# Minibinder designs against a Halomonas HTH LysR-type domain-containing protein

The site on this Halomonas HTH LysR-type domain-containing protein posed a largely polar problem. Arginines, serines and asparagines lay across helices, strands and loops, with only a few nonpolar side chains among them. A binder covering such a surface has to replace the hydrogen bonds that water would otherwise supply.

Target sequence: MRAEQVQAFIDVTEHGSFAAAARHTGLKRSTLSAAVNALEDSLGVALFERSGNSLTLTAVGDSVLPDCYRLLTSVSRIKKHCHQHLQGVESQLELPAMTPCPKCFGAR

Starting 82-residue binder: HKSREELYEEVIEEVEKRKFKSDEDMFRYIKEALKERGIENPSEEDAREFLKLFFDNIFGGPKDKEEMLKSYMEQFMKVLNQ

A model of the two together, with the target as the first chain:
């Protein structure tokens, strides 16, 4: 299970179809489809039901959705902290020998 | 000059934005949307191409949905022949 697969699941869930998610994200429809299929295979469950012109969550898909959002929030926070550290490092002509530290990740 | 595939994707996008009371109502809407774009009497092959593209766009493909595709093909052709 990979974070980009969970992101694809959330994107399709929020936009209601693979084509709509592709338009919003700029990704190819096939990329999103492969990511969701890989996520479902990795979890051993189907996350979407398909009927009519509607794409809806299965019971399992609905039950894991809050944890998927928390996962992506955590990934985003990790990336933000690393980015803030790099901006601090890039704005210094010489790096302190003690970087990174928890205080430096929070200080910009 | 838009291609046939481009016209199909425009129709599918309109379908994505709507909810339908039944599959028949959806196919009637599709028939009218195609007619507005100059596509009035699609062949069986053209209708099948449309439905494959429909499944790709909305569902990400016909994975485990081949019976649904066959049923939709029958229903779509009934509406097109009306």
């Amino acid at each position: 299970m990979r974070a980009e697969q969970v992101q694809a699941f959330i994107d399709v869930t929020e936009h209601g179809s693979f084509a709509a998610a592709a338009r919003h994200t700029g990704l190819k429809r096939s990329t999103l489809s492969a990511a969701v299929n890989a996520l479902e295979d990795s979890l051993g469950v189907a996350l979407f039901e398909r009927s009519g012109n509607s794409l809806t969550l299965t019971a399992v898909g609905d039950s894991v959705l809050p944890d998927c959002y928390r996962l992506l929030t955590s990934v985003s926070r990790i990336k933000k902290h690393c980015h803030q550290h790099l901006q601090g490092v890039e704005s210094q002509l010489e790096l302190p020998a003690m970087t990174p530290c928890p205080k430096c990740f929070g200080a910009r | 000059h838009k291609s046939r595939e481009e016209l199909y994707e425009e129709v599918i996008e309109e379908v994505e934005k709507r909810k339908f009371k039944s599959d028949e109502d959806m196919f009637r809407y599709i028939k009218e949307a195609l007619k507005e774009r100059g596509i009035e009497n699609p062949s069986e092959e053209d209708a099948r191409e449309f439905l494959k593209l429909f499944f790709d766009n909305i569902f990400g493909g016909p994975k485990d949905k081949e019976e649904m595709l066959k049923s939709y093909m029958e229903q779509f052709m009934k509406v097109l022949n009306q």

All structures and outcomes here were computed, with each design judged by a predicted interface score and none by experiment.

At the start, binder E13 and E16 in helix 1 formed salt bridges with target R23. Binder V15, R18, F20, M26 and F54 gathered around target loop residue N53. At the end of helix 3, binder N57 and I58 made backbone hydrogen bonds to the target helix carrying F18 and A19, while binder F59 lay against target R50, N53, S54 and L55. Helix 4 reached target R50, S51 and G52. Each design was made from the best design so far and compared with it.

1. E9R, D23N and F59Y together scored far below the starting design. Binder F59, in helix 3, had packed on target R50, N53, S54 and L55, whereas binder E9 and D23 had only grazed target R29 and G52, respectively. The variant could not be placed with confidence. An arginine near R29 or a hydroxyl on the packed ring may have been costly, but the replacements could not be judged separately.

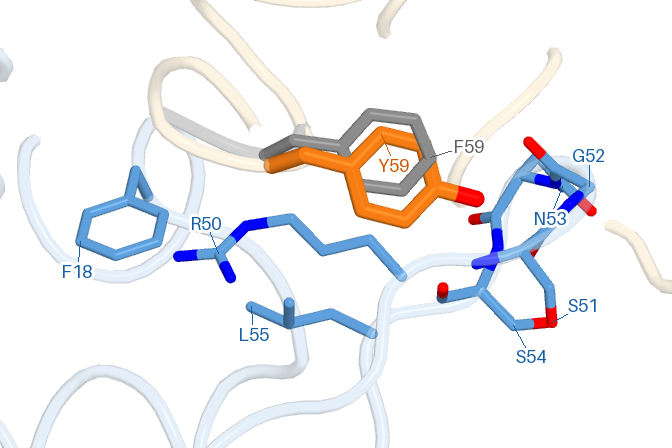
F59Y, overlaid on the earlier pose near target F18 and R50 to L55, with the old side chain gray, the new one orange and target residues blue. These views use one predicted model apiece and draw its polar contacts as dashes; the discussion ignores those that don't recur across predictions.

2. With E9D, F20W and K63Y, the design came out far behind in the prediction. Binder loop residue F20 had rested on target N53, while binder E9 lay at the fringe of target R29 and binder K63 at that of target N37 and D41. No reliable pose emerged. Tryptophan may have crowded N53, although the other replacements could equally have been responsible.

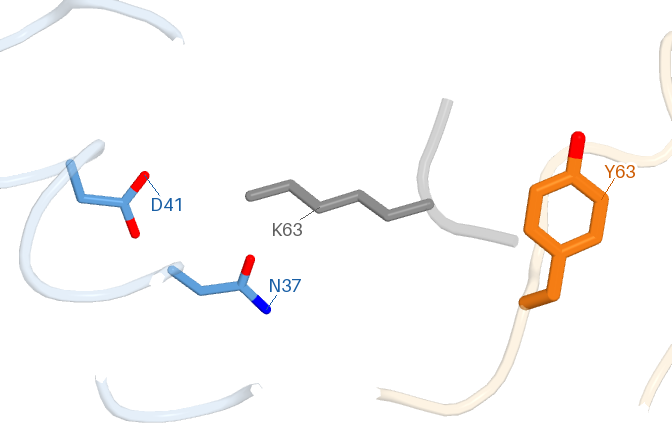
K63Y, overlaid on the earlier pose beside target N37 and D41.

3. The pair E13M and M68L scored above the starting design. In helix 1, binder M13 gave up the glutamate's salt bridge but still packed on target R23. In helix 4, binder L68 packed on target R50, where methionine had packed on target S51. Nonpolar side chains can lie along the hydrocarbon stem of an arginine, which may explain the gain, though neither replacement was tested alone. Both were carried forward.

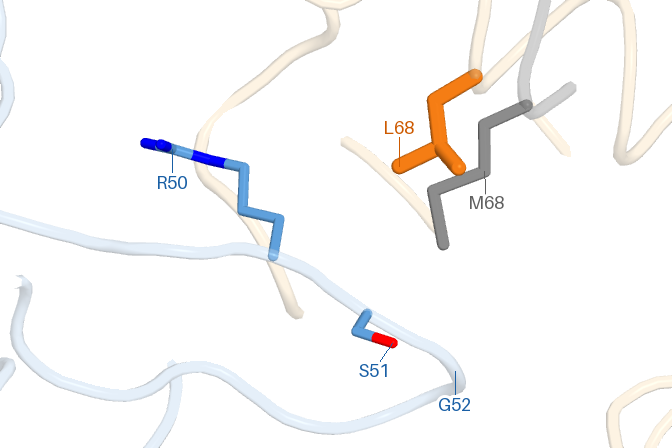
M68L beside target R50, S51 and G52.

4. G61D was expected to reduce affinity relative to design 3. The glycine, in the binder loop after helix 3, had no steady contact, and aspartate gained a hydrogen bond from its backbone to target N37. However, binder M26 lost its packing on target G52, binder I58 its packing on target N53, and binder N57 its hydrogen bond to target R29. These losses apparently outweighed the new bond.

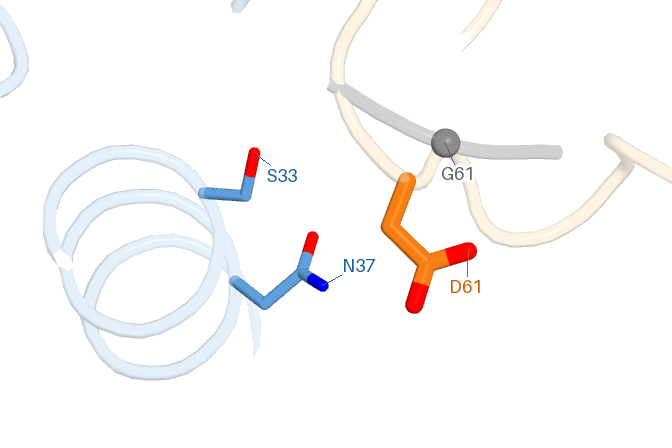
G61D near target S33 and N37.

5. Combining E16Y, F54L and F59H gave a design far inferior by the score. Binder E16 had hydrogen-bonded to target S17 and paired with target R23, binder F54 had packed on target N53, and binder F59 on target R50 and S51. The model found no dependable pose. Removing the charge, shrinking one aromatic side chain or making the other polar could each have contributed.

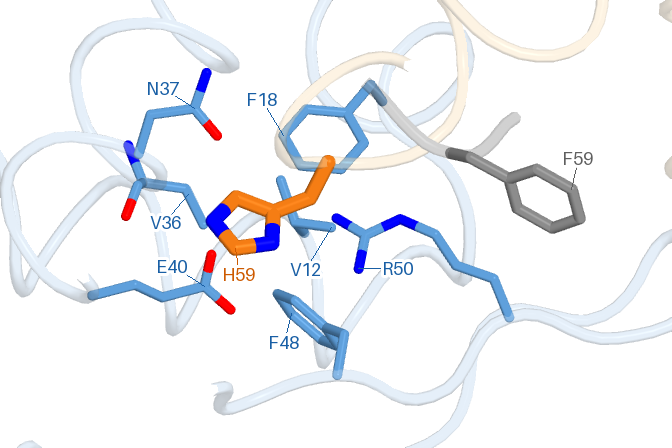
F59H, overlaid on the earlier pose, with target F18, V36, N37, F48 and R50 among the residues drawn.

6. S71E alone was expected to make a much weaker binder. Neither serine nor glutamate at this position in binder helix 4 touched the target consistently, so the contacts did not explain the drop.

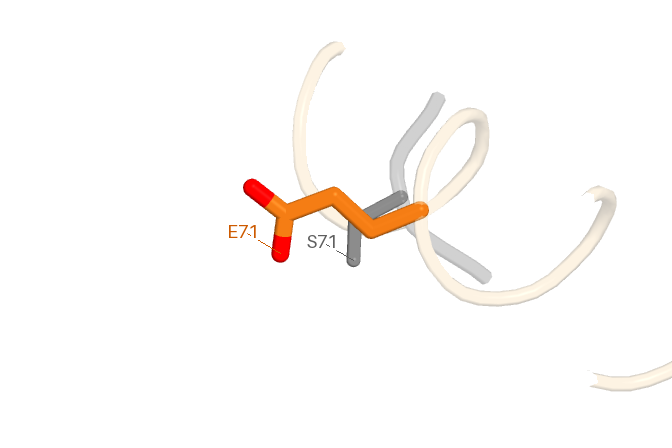
S71E, with no target residue close enough to be drawn.

7. G61D and K65A together scored below the best design so far. The backbone of binder D61 hydrogen-bonded to target S33 and N37, and binder I58 gained packing on target S17. Against that, alanine in helix 4 lost the lysine's packing on target R50, and binder E9 lost a salt bridge with target R29. Since G61D had also fallen behind alone, K65A could not be singled out.

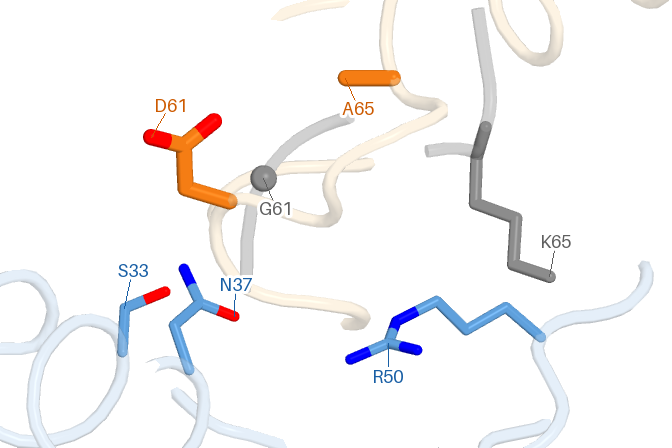
G61D and K65A with target S33, N37 and R50.

8. The charge reversal E44K came out far behind in the prediction. This position in binder helix 3 had no steady target contact before or after, and binder M26 lost its packing on target G52. Added positive charge may have suited an arginine-rich site poorly, but the contacts left the size of the loss unexplained.

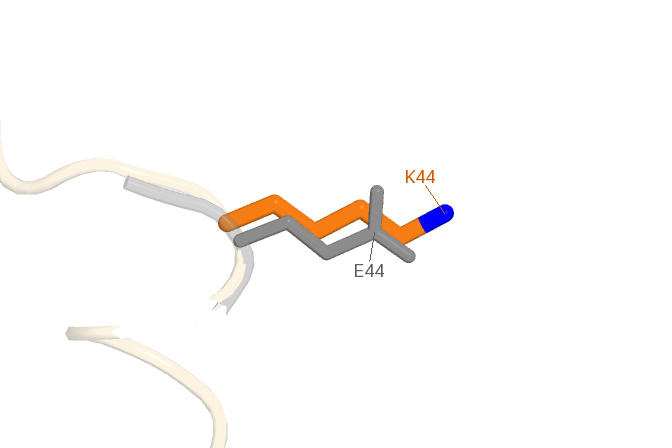
E44K, with no target residue within drawing range.

9. F59L, K63F and L68P were together expected to reduce affinity sharply. In the best design so far, binder F59 and L68 both packed on target R50, and binder K63 formed a salt bridge with target D41. The variant had no convincing placement. It lacked both the ring at 59 and the charge at 63, and proline may have disrupted helix 4.

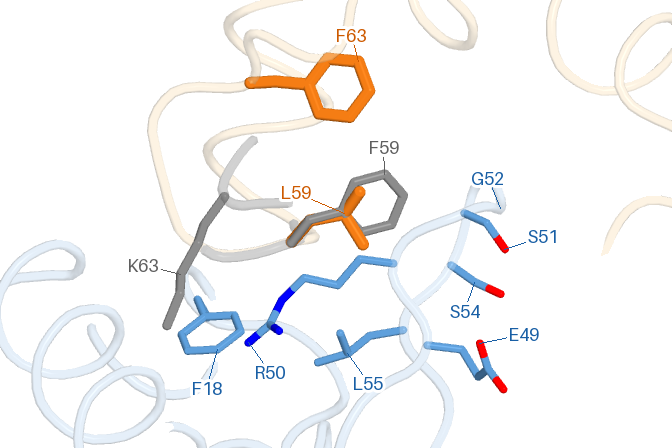
F59L and K63F, with target F18, R50, S51 and L55 among the residues drawn.

10. The design carrying M13W, E16D and G60D scored far below the best design so far. Binder M13 and E16 had both engaged target R23, and binder loop residue G60 had brushed target F18 and S33. No pose was trustworthy. Tryptophan may have been too bulky, aspartate at 16 too short, or a side chain at 60 hard to accommodate.

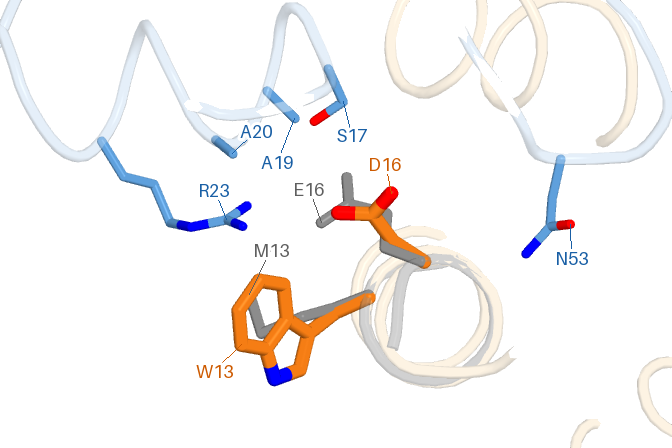
E16D and M13W, overlaid on the earlier pose near target S17, A19, A20, R23 and N53.

11. M13R by itself was far inferior by the score. Methionine had packed on target R23, and with arginine the binder could no longer be positioned confidently. Repulsion between like charges was a plausible cause, consistent with both glutamate and methionine having been accommodated there.

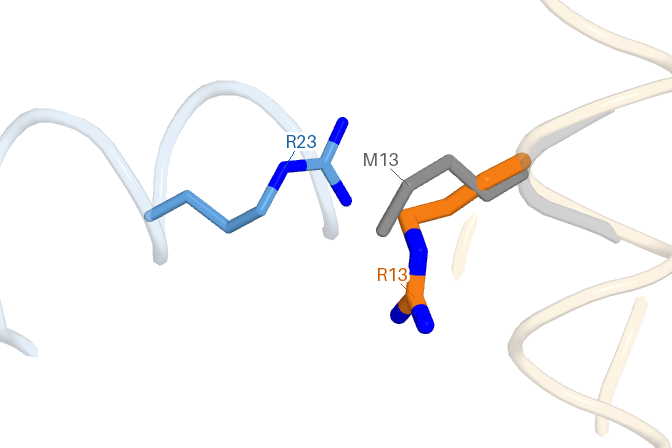
M13R, overlaid on the earlier pose beside target R23.

12. With E16T, M26Q and G60M, the design was expected to be a far weaker binder. Binder E16 had bonded to target S17 and R23, binder M26 in helix 2 had packed on target G52 and N53, and binder G60 had lain just at target F18 and S33. No firm pose resulted. Lost charge, added polarity and added bulk were all possible causes.

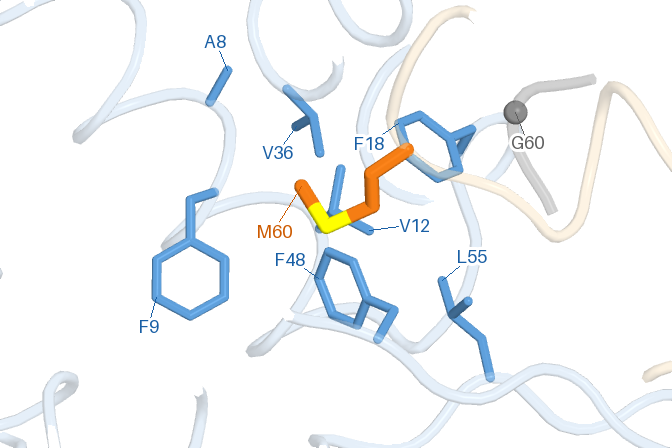
G60M, overlaid on the earlier pose, with target F9, V12, F18, V36 and L55 among the residues drawn.

13. R18N and F20N came out far behind in the prediction. Both binder loop positions had engaged target N53, R18 through a backbone hydrogen bond and F20 through packing, and the variant's placement was uncertain. Asparagine could in principle have kept the backbone bond, so loss of the ring or a change in loop shape may have been the problem.

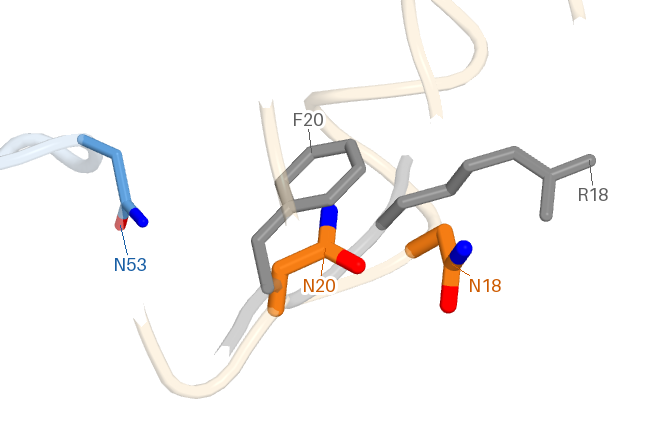
F20N and R18N with target N53.

14. D23N alone was expected to enhance affinity over design 3. At this position in binder helix 2, aspartate and asparagine both only skimmed target G52, and elsewhere binder K63 lost its salt bridge with target D41. The contacts did not account for the gain, though a neutral amide may have been easier to place at the interface edge. The result suggested that E9R or F59Y lay behind the drop in design 1. D23N was carried forward.

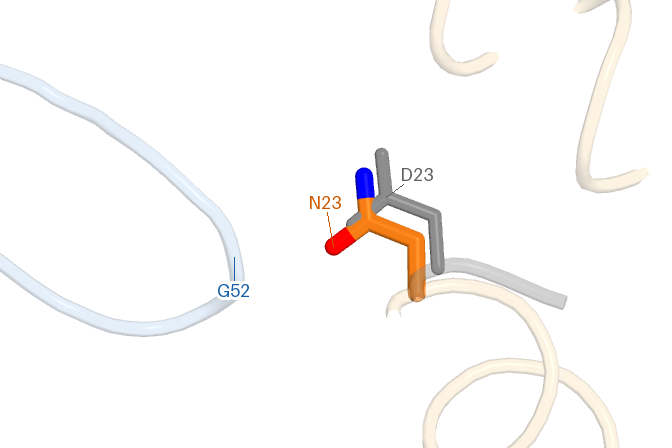
D23N beside target G52.

15. K52E, F55M and G61D together were superior by the score to design 14. Binder positions 52 and 55, in helix 3, had no steady target contact before or after, while the backbone of binder D61 bonded to target N37. Binder F59 gained packing on target L55, binder P62 packed on target R50, and binder K63 again paired with target D41. Binder G60 lost its backbone bond to target S33, and binder K65 left target R50, ending both packing and a close approach of like charges. G61D had fallen behind in designs 4 and 7, so the gain probably depended on its companions or on the N23 background. All three were carried forward.

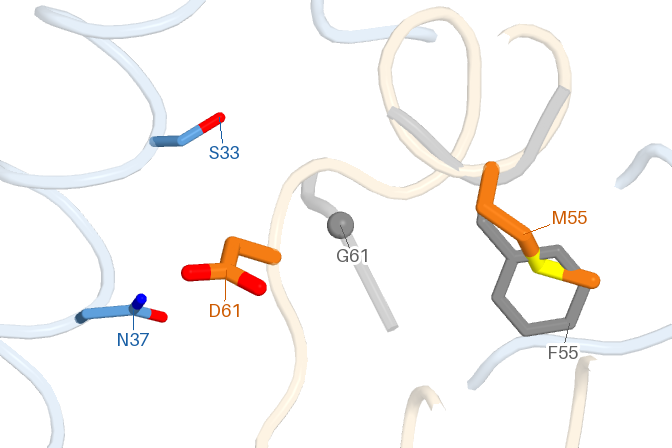
G61D and F55M with target S33 and N37.

16. N23A and L68Q scored far below design 15, now the best design so far. Binder Q68 traded leucine's packing on target R50 for a hydrogen bond to that residue's backbone, and binder A23 grazed target N53 instead of G52. Binder F20 gained a backbone bond to target N53, but binder V15 lost its bond and packing there, and binder E9 lost its salt bridge with target R29. The new hydrogen bonds apparently did not compensate.

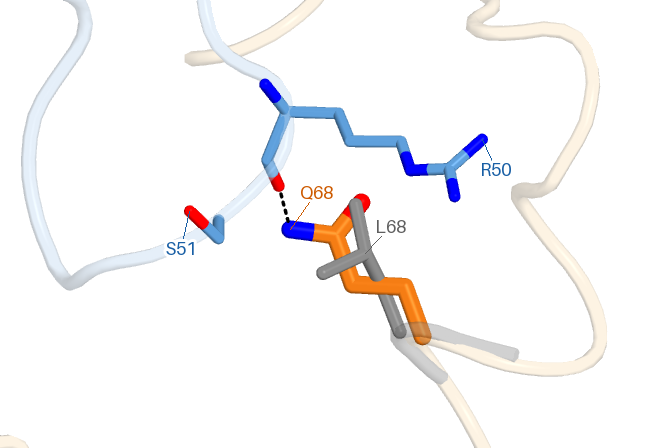
L68Q beside target R50 and S51.

17. I58Y with F59W was expected to reduce affinity greatly. Binder I58 had packed on target S17 and N53 and shared a backbone hydrogen bond with target F18, while binder F59 had covered target R50, S51, N53, S54 and L55. The variant gave no credible pose, perhaps because larger side chains did not fit this closely packed end of helix 3.

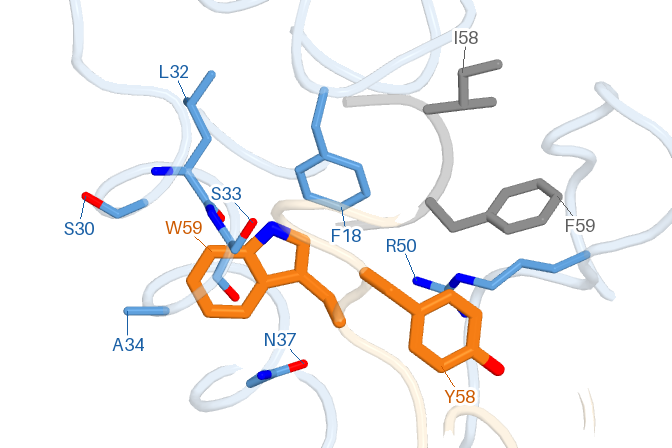
F59W and I58Y, overlaid on the earlier pose, with target F18, S33, N37 and R50 among the residues drawn.

18. G60Y and P62D made a design far inferior by the score. Binder G60 had made only glancing contact with target F18 and S33, and binder P62 had packed on target R50. The model could not settle on a pose. Glycine and proline have distinctive backbone preferences, so replacing them may have reshaped the loop.

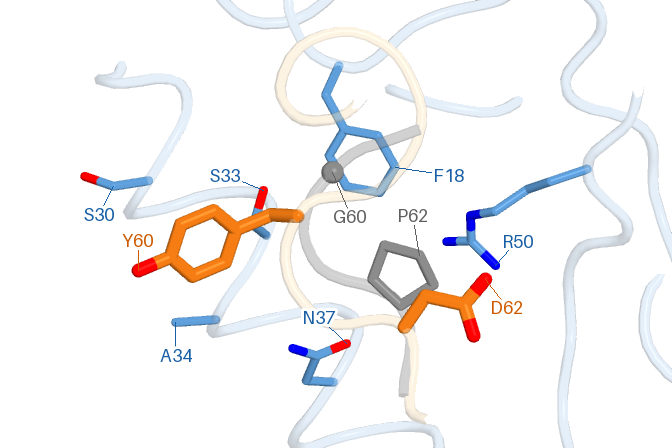
G60Y and P62D, overlaid on the earlier pose, with target F18, S33, N37 and R50 among the residues drawn.

19. E16Q came out far behind in the prediction. Binder Q16 kept the hydrogen bond to target S17 but lost the salt bridge with target R23, and binder E9 also lost its salt bridge with target R29. Because glutamine nearly matches glutamate in shape, the result pointed to the importance of the negative charge.

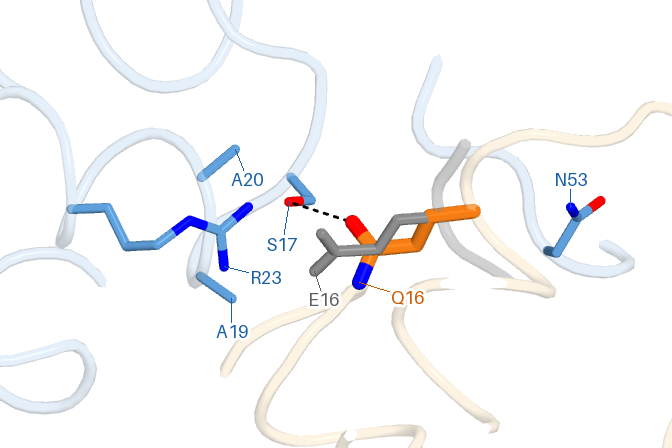
E16Q with target S17, A19, A20, R23 and N53.

Design 15 was the best overall. It carried E13M, D23N, K52E, F55M, G61D and M68L, scored far above the starting design and had a confidently predicted interface.

Final binder: HKSREELYEEVIMEVEKRKFKSNEDMFRYIKEALKERGIENPSEEDAREFLELFMDNIFGDPKDKEELLKSYMEQFMKVLNQ

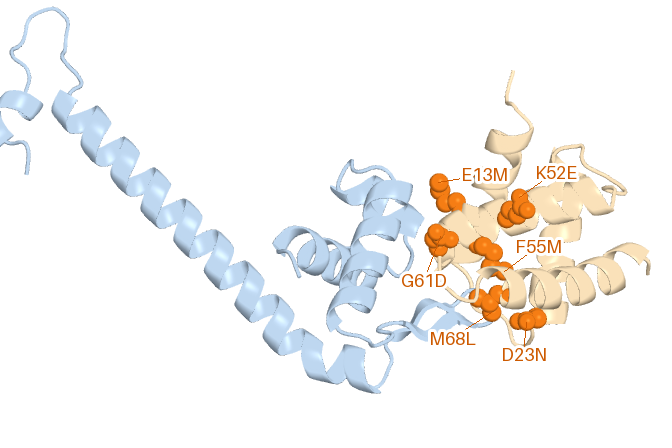
The final complex, with the target pale blue, the binder pale orange and side chains that differ from the start as orange spheres.

The predictions favored a binder that met the target's arginines with both negative charge and nonpolar packing. Glutamate at binder position 16, bridging target S17 and R23, had the clearest support. In the final model, binder E9 also paired with target R29, while binder M13 and L68 lay against target R23 and R50, respectively.

The rest of the modelled interface relied on close fit. Binder V15, F20, M26, F54 and I58 supplied nonpolar packing around target N53, binder N57 and I58 bonded backbone to backbone with the target, binder F59 covered the R50 to L55 region, and binder Y72 engaged target G52. Neutral asparagine was preferred to aspartate at binder position 23, whereas aspartate at 61 was favored only in combination.

The predictions argued against arginine at binder position 13, loss of the charge at 16, and E44K or S71E despite their lack of direct contact. They also favored keeping binder F20, F59 and G60, although replacements there were only tested alongside others. New hydrogen bonds that came at the cost of existing packing generally did not improve the score.